The starting design is a nanobody modelled against the 5'-nucleotidase SurE from Natronomonas pharaonis.

Target: MDVLLTNDDGIDAVGIRALYDALAEVADVTAVAPADDQSAVGRQLSRTVELHDHELGYAVEGTPADCVIAGLGALDLDPDIVVAGCNEGANLGEYVLGRSGTVSAAVEAAFFGVPAIAASVYFPAGDVTIEEFDPDKTDFAEASRAVRYLVDNAIGAGVFDAADYLNVNAPLPPETGHAPMEITEPSHVYEMDGERDGETVRIQDHIWERMAEGTIPDPPGTDRRAVVEGRVSVSPLTAPHPTTGHEGLAGLAEKYQ

Starting design: EVQLVESGGGLVQPGGSLRLSCAASGRITNIYAKGWYRQAPGKGRELVAGIYSSARYTGYADSVKGRFTISRDNAKNTLYLQMNSLRPEDTAVYYCAFSTLVYLKFSEKAFAYWGQGTLVTVSS

Computed backbone of the complex, before any changes:
Amino acid sequence: MDVLLTNDDGIDAVGIRALYDALAEVADVTAVAPADDQSAVGRQLSRTVELHDHELGYAVEGTPADCVIAGLGALDLDPDIVVAGCNEGANLGEYVLGRSGTVSAAVEAAFFGVPAIAASVYFPAGDVTIEEFDPDKTDFAEASRAVRYLVDNAIGAGVFDAADYLNVNAPLPPETGHAPMEITEPSHVYEMDGERDGETVRIQDHIWERMAEGTIPDPPGTDRRAVVEGRVSVSPLTAPHPTTGHEGLAGLAEKYQ
Amino acid sequence: EVQLVESGGGLVQPGGSLRLSCAASGRITNIYAKGWYRQAPGKGRELVAGIYSSARYTGYADSVKGRFTISRDNAKNTLYLQMNSLRPEDTAVYYCAFSTLVYLKFSEKAFAYWGQGTLVTVSS
């Protein structure tokens, strides 16, 4: 089993190290990942990138998508699967899929025809004074366990006959035992807002406050509900956008001059 | 099916100390957060301290920070609140609560299991 490992937090981030170490137990792992943090760039693409050796593989002066293209298209890596992660921060909900550099790397691999997993950890916030979060490898334990399990088993089970990639979101470790795994769909809940103040607009997502308060409206079977309730969420997804048919649109096309 | 029983309350002089215990029994699975709440006479219930079950993250209300310490003993399924430098305004019924939700903001809605409470009176 050969794994290409990437992320959007950068090759020196703790989350990619945690995944690298866990996946090395079951696979040959090569990291091809950004030299610097590339959060929130989506599927942004560069024309050229610089490549540097790294102890885990290669550091790239570019985006997560650039790393996948370089690894699959130029470095003669022939991985069985691409893993993007582990992201420090959740990637939950349908609307996030196009924004996340972590998810975008998995989508890029899917267009290359390679199975892919995007992996992230939810770091909650409290309503009491909490010491600043300082993540280490142990905070990624549930994600690392789940991704290792999927890398070891999902291809043989035929999962990627239907899904192009998996989006995985994990909680922090429970007090005892392990978080169970749930197969989910991305939530359709959307709470983005904008507030104008003169010539500036503050853009915010109110869903994070709802997660912190335990007041999310997301139904059972969705990714956000699963994670808030202490389960590893696995959403099987396709990279190509589906289309829908409509007689009215077809009629408009016939009349188009 | 999970039962929480607080103990260790009582009467104490200002500046004194008490240690509250919360013993848990029954099937304990997938606990992510534990907390202490208190309710003073005529007041609403307020959060005192919380601990995320991984034990890496704890939090305190500003009114008790530096004086109170939350801790746990997983082997005994027991949550503790060490209360030092007690003040008359700390007088309240103290409740422990456990949550199966991955949530550090300790609203009452987030907690699945509640104890019956133990009275702490701080008076000379």

The binder's CDR1 lies on the target's Pro171 and Pro174, CDR2 reaches Phe133, Asp136 and Asp139, and CDR3 spreads across Tyr122, Ala212 and Val228. Numbering is sequential along each chain, not an antibody scheme; here, residues numbered 110 or below are the binder's and higher ones the target's. Every structure and every verdict on binding comes from computation, not measurement.

What is your call on phenylalanine in place of Val102, in CDR3: keep, cut or indifferent?

Result: Cut; predicted binding worsens. Valine rests against the target's Tyr122, Pro171 and Val228, with a backbone hydrogen bond to Val228. The variant cannot be placed reliably, perhaps because the ring is too bulky.

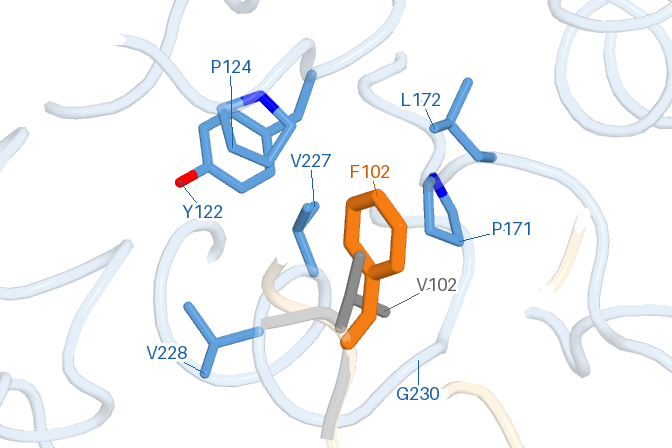
Phenylalanine in place of Val102 near Tyr122, Pro171 and Val228, with the old side chain gray, the new orange and the target blue. The close-ups each come from a single predicted structure, whose polar contacts are dashed; only those that persist from model to model count as bonds in the text.

What is the net effect of valine in place of Ser54, in CDR2?

Result: A predicted gain in binding, so valine joins the working design. Serine only grazes the target's Pro173, whereas valine settles against Leu172 and Ser53 now meets Pro174. A nonpolar side chain probably suits this greasy stretch.

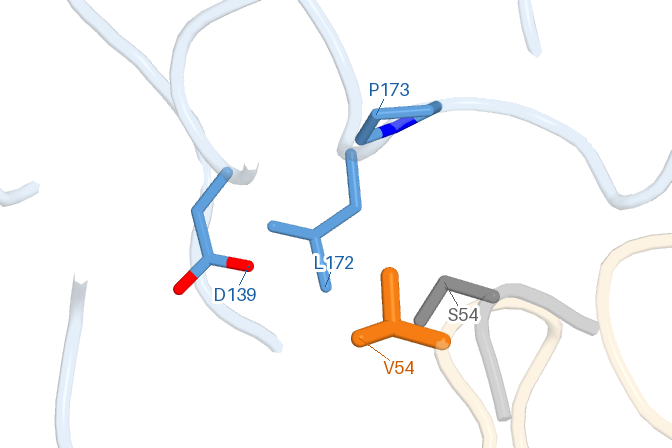
Valine in place of Ser54, near Leu172 and Pro173.

Do asparagine in place of Thr100 and aspartate in place of Leu101, both in CDR3, compromise recognition?

Result: Yes, predicted recognition suffers, and both are dropped. Position 100 is peripheral either way. Leucine lies against the target's Val228 and Glu229, which aspartate only brushes. Lost packing and like charges may contribute, though neither change is tested alone.

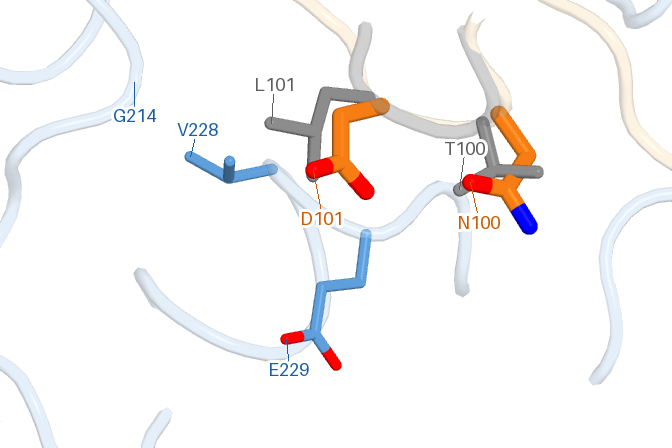
Asparagine in place of Thr100 and aspartate in place of Leu101, near Val228 and Glu229.

What does tryptophan in place of Tyr32, in CDR1, do to binding?

Result: It leaves predicted binding about the same, so tyrosine stays. The larger ring keeps the target's Pro171, Pro174 and Gly230 and adds Pro173, but hydrogen bonds from position 32 to Gly230 and from Ile31 to Glu175 disappear. The gains and losses may cancel.

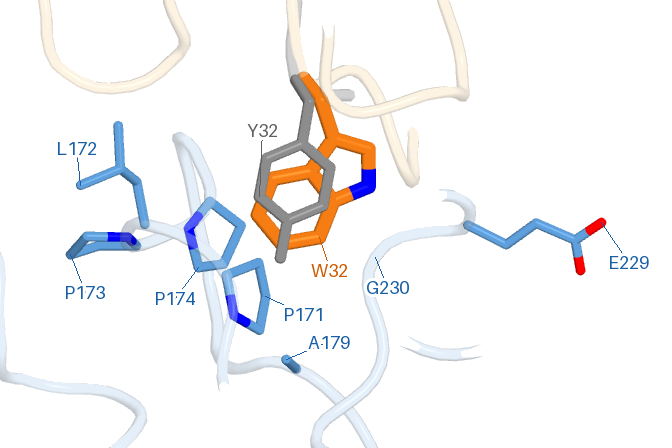
Tryptophan in place of Tyr32, near Pro171, Pro173, Pro174 and Gly230.

Keep, cut or indifferent: valine in place of Tyr103, in CDR3?

Result: Keep; predicted binding improves. Tyrosine leans on the target's Ala212, while valine makes only glancing contact. However, Leu104 gains a backbone hydrogen bond to Ala212, and Lys105 a salt bridge to Glu209. The smaller residue may let the loop seat better.

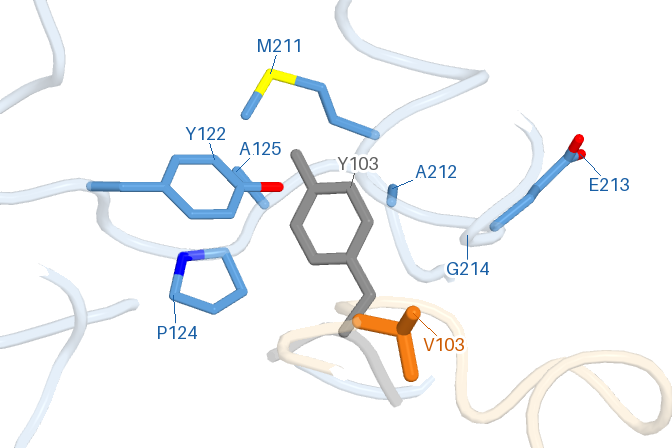
Valine in place of Tyr103, near Met211, Ala212 and Glu213.

What is the net effect of leucine in place of Tyr57, in CDR2, with aspartate in place of Val102?

Result: A large predicted loss, and neither is kept. Tyrosine contacts the target's Phe133, Leu172 and Asp139, hydrogen bonding to the last; leucine retains only Phe133. Aspartate keeps the backbone bond to Val228 but loses valine's packing. Either change could be responsible.

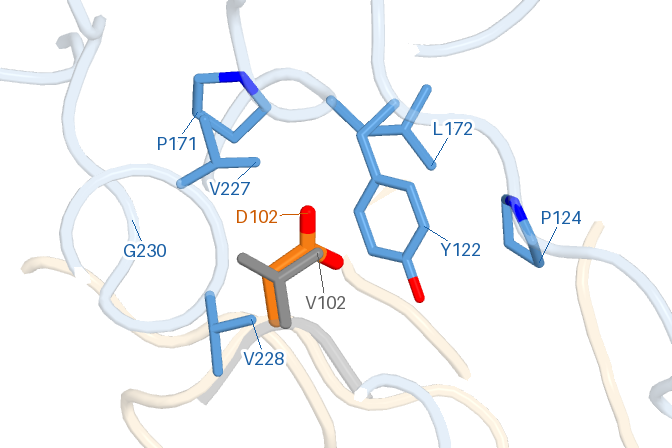
Aspartate in place of Val102, near Tyr122 and Val228.

Does tryptophan in place of Tyr32, with histidine in place of Tyr52 in CDR2, compromise recognition?

Result: No, predicted recognition improves, and both enter the working design. Tryptophan covers the same target prolines as tyrosine, without its hydrogen bond to Leu172. Position 52 moves from Pro124 to Leu172, and Thr58 and Tyr60 gain hydrogen bonds to Glu131. Tryptophan alone was neutral, which points toward histidine, but that was before Val103, so the credit is uncertain.

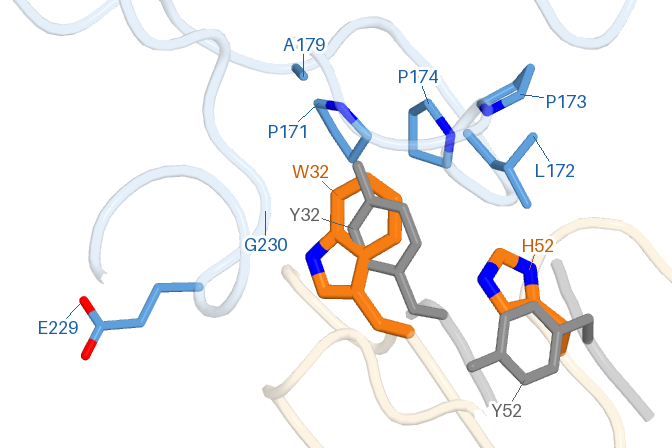
Tryptophan in place of Tyr32 and histidine in place of Tyr52, with Pro171, Leu172, Pro173 and Pro174.

What do asparagine in place of Thr58, in CDR2, and tryptophan in place of Leu104, in CDR3, do to binding?

Result: They enhance predicted binding, and both are kept. Position 58 loses its backbone bond to the target's Glu131. Like leucine, tryptophan contacts Tyr122, Pro124, Ile130 and Ala212, but it trades Val128 and a backbone bond to Thr129 for Leu172. The broad ring plausibly fills this hydrophobic patch better, though its effect is not isolated.

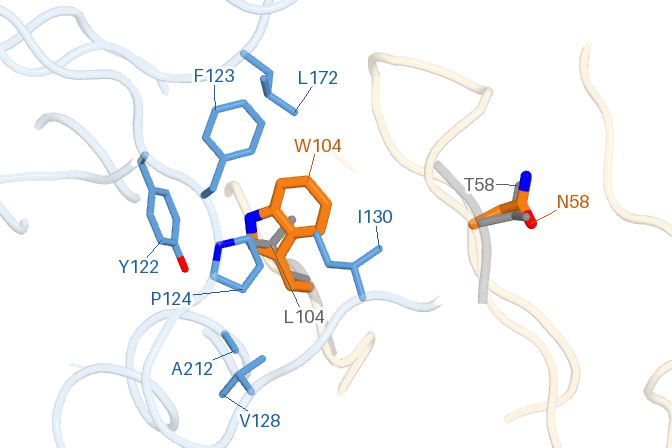
Asparagine in place of Thr58 and tryptophan in place of Leu104, with Tyr122, Pro124, Ile130 and Leu172.

What is your call on serine in place of Val102?

Result: Indifferent; predicted binding is roughly flat, and valine stays. Serine gives up packing on the target's Tyr122 and Val228 but preserves the backbone bond to Val228. That bond and a compact size may matter more here than hydrophobicity.

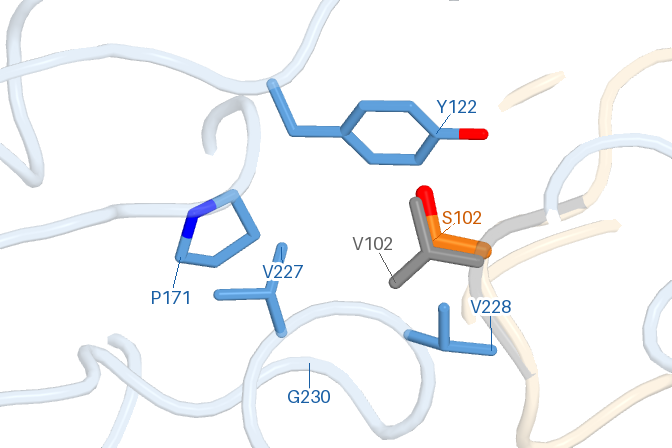
Serine in place of Val102, near Tyr122 and Val228.

What is the net effect of methionine in place of Tyr57?

Result: A large predicted loss, so tyrosine stays. Methionine keeps the target's Phe133 and reaches Pro124, but loses Leu172 and the hydrogen bond to Asp139. Like leucine, it lacks the ring and hydroxyl that seem to let tyrosine serve nonpolar and acidic neighbours together.

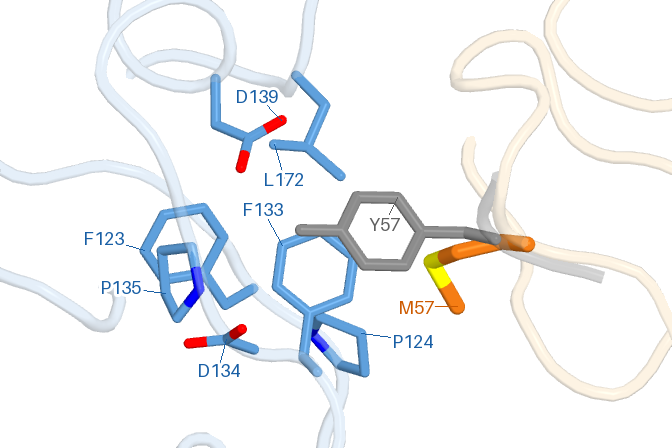
Methionine in place of Tyr57, near Phe133, Asp139 and Leu172.

Does tryptophan in place of Val103 compromise recognition?

Result: Yes, predicted recognition falls sharply, and valine stays. Both residues touch the target's Ala212, but neighbouring Trp104 loses its packing there. Since tyrosine also trails valine, bulk at 103 probably disturbs the loop's fit.

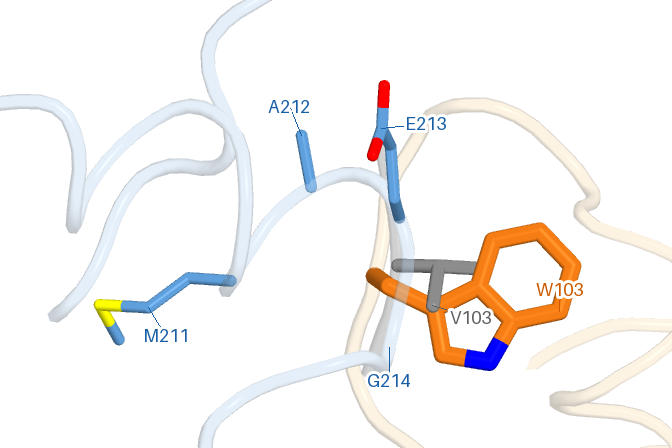
Tryptophan in place of Val103, near Ala212 and Glu213.

What do asparagine in place of Val103 and isoleucine in place of Trp104 do to binding?

Result: They greatly impair predicted binding and are discarded. Asparagine only skims the target's Ala212. Isoleucine contacts Pro124 and Asp127, abandoning Tyr122, Ile130 and Leu172, and positions 104 and 105 lose their backbone bonds to Ala212. The pair appears to loosen CDR3.

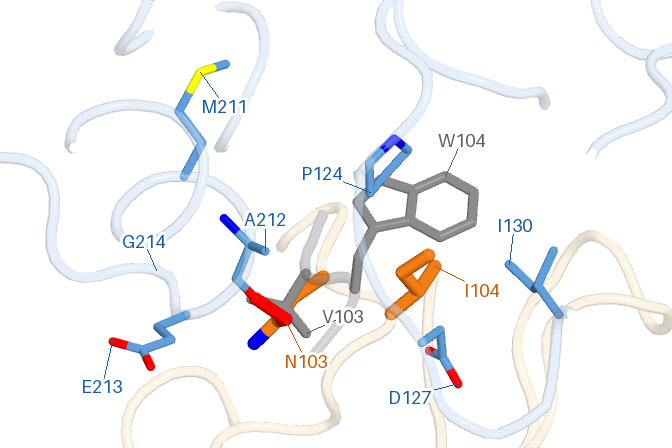
Asparagine in place of Val103 and isoleucine in place of Trp104, near Pro124, Asp127 and Ala212.

Keep, cut or indifferent: histidine in place of Leu101, with lysine in place of Trp104?

Result: Cut; predicted binding is far worse. Leucine rests on the target's Gly214, Val228 and Glu229, and tryptophan on the hydrophobic patch. No trustworthy pose emerges for the variant. Burying lysine's charge could be costly, but histidine may contribute too.

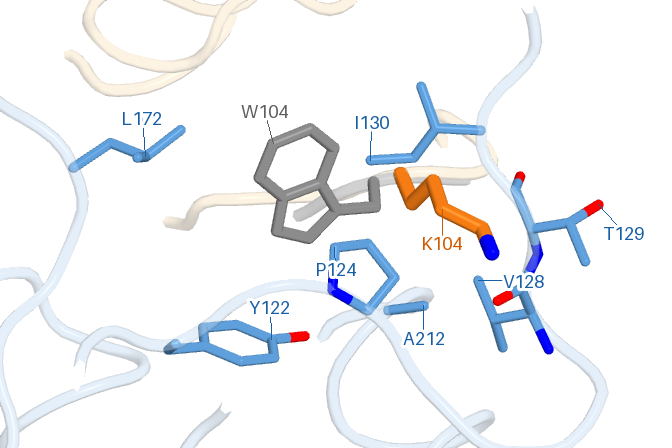
Lysine in place of Trp104, overlaid on the earlier design's pose near Tyr122, Pro124 and Ile130.

What is the net effect of lysine in place of Ala110, in CDR3?

Result: A large predicted loss, so alanine stays. Alanine just grazes the target's Glu213, and lysine finds no lasting partner. Local contacts do not explain the drop, but Trp104 loses Tyr122 and Pro124, suggesting an indirect effect on the loop.

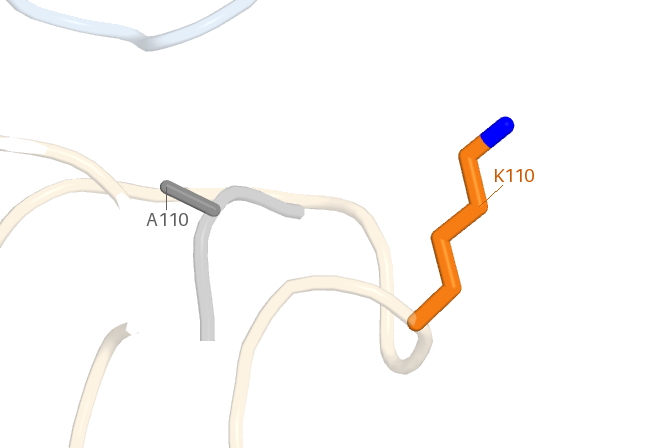
Lysine in place of Ala110, with the old binder overlaid on the new pose and no target residue close enough to draw.

Do tyrosine in place of Ser53 and isoleucine in place of Arg56, both in CDR2, compromise recognition?

Result: Yes, predicted recognition is much weaker, and both are dropped. Tyrosine broadens serine's contact with the target's Pro173 and Pro174 to include Glu175. Isoleucine touches Phe133 but cannot replace arginine's salt bridges to Asp136 and Asp139. The binder shifts, and Tyr57 loses its hydrogen bond to Asp139. Lost charge pairing and added bulk are both plausible causes.

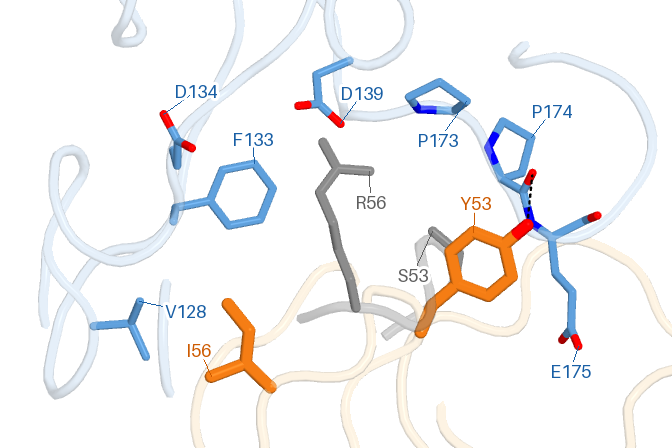
Tyrosine in place of Ser53 and isoleucine in place of Arg56, near Phe133, Asp139, Pro174 and Glu175.

The best design carries Trp32, His52, Val54, Asn58, Val103 and Trp104. Its modelled interface is confident, and it is predicted to bind far better than the start.

Final design: EVQLVESGGGLVQPGGSLRLSCAASGRITNIWAKGWYRQAPGKGRELVAGIHSVARYNGYADSVKGRFTISRDNAKNTLYLQMNSLRPEDTAVYYCAFSTLVVWKFSEKAFAYWGQGTLVTVSS

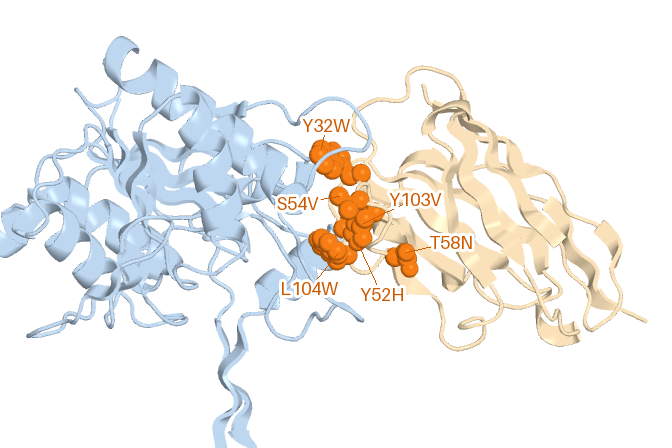
The final complex, with the target pale blue, the binder pale orange and the changed side chains as orange spheres.

For this target, the predictions favor nonpolar cover on its hydrophobic surfaces: an aromatic ring at binder position 32 over the prolines, valine at 54 against Leu172, leucine at 101 beside Val228, and tryptophan at 104 among Tyr122, Pro124 and Ile130. They favor Tyr57 linking Phe133 and Leu172 to Asp139, and compact residues at 102 and 103, with CDR3's backbone bonded to Val228 and Ala212.

The best model also pairs the target's acids with basic binder residues: Arg56 with Asp136 and Asp139, Lys34 and Arg72 with Glu175, Lys65 with Glu131, and Lys105 with Glu209. The predictions argue against large rings at 102 or 103, losing Tyr57, and lysine at 110. Less certainly, since the evidence comes from paired changes, they discourage removing Arg56 or placing charge at 101, 102 or 104.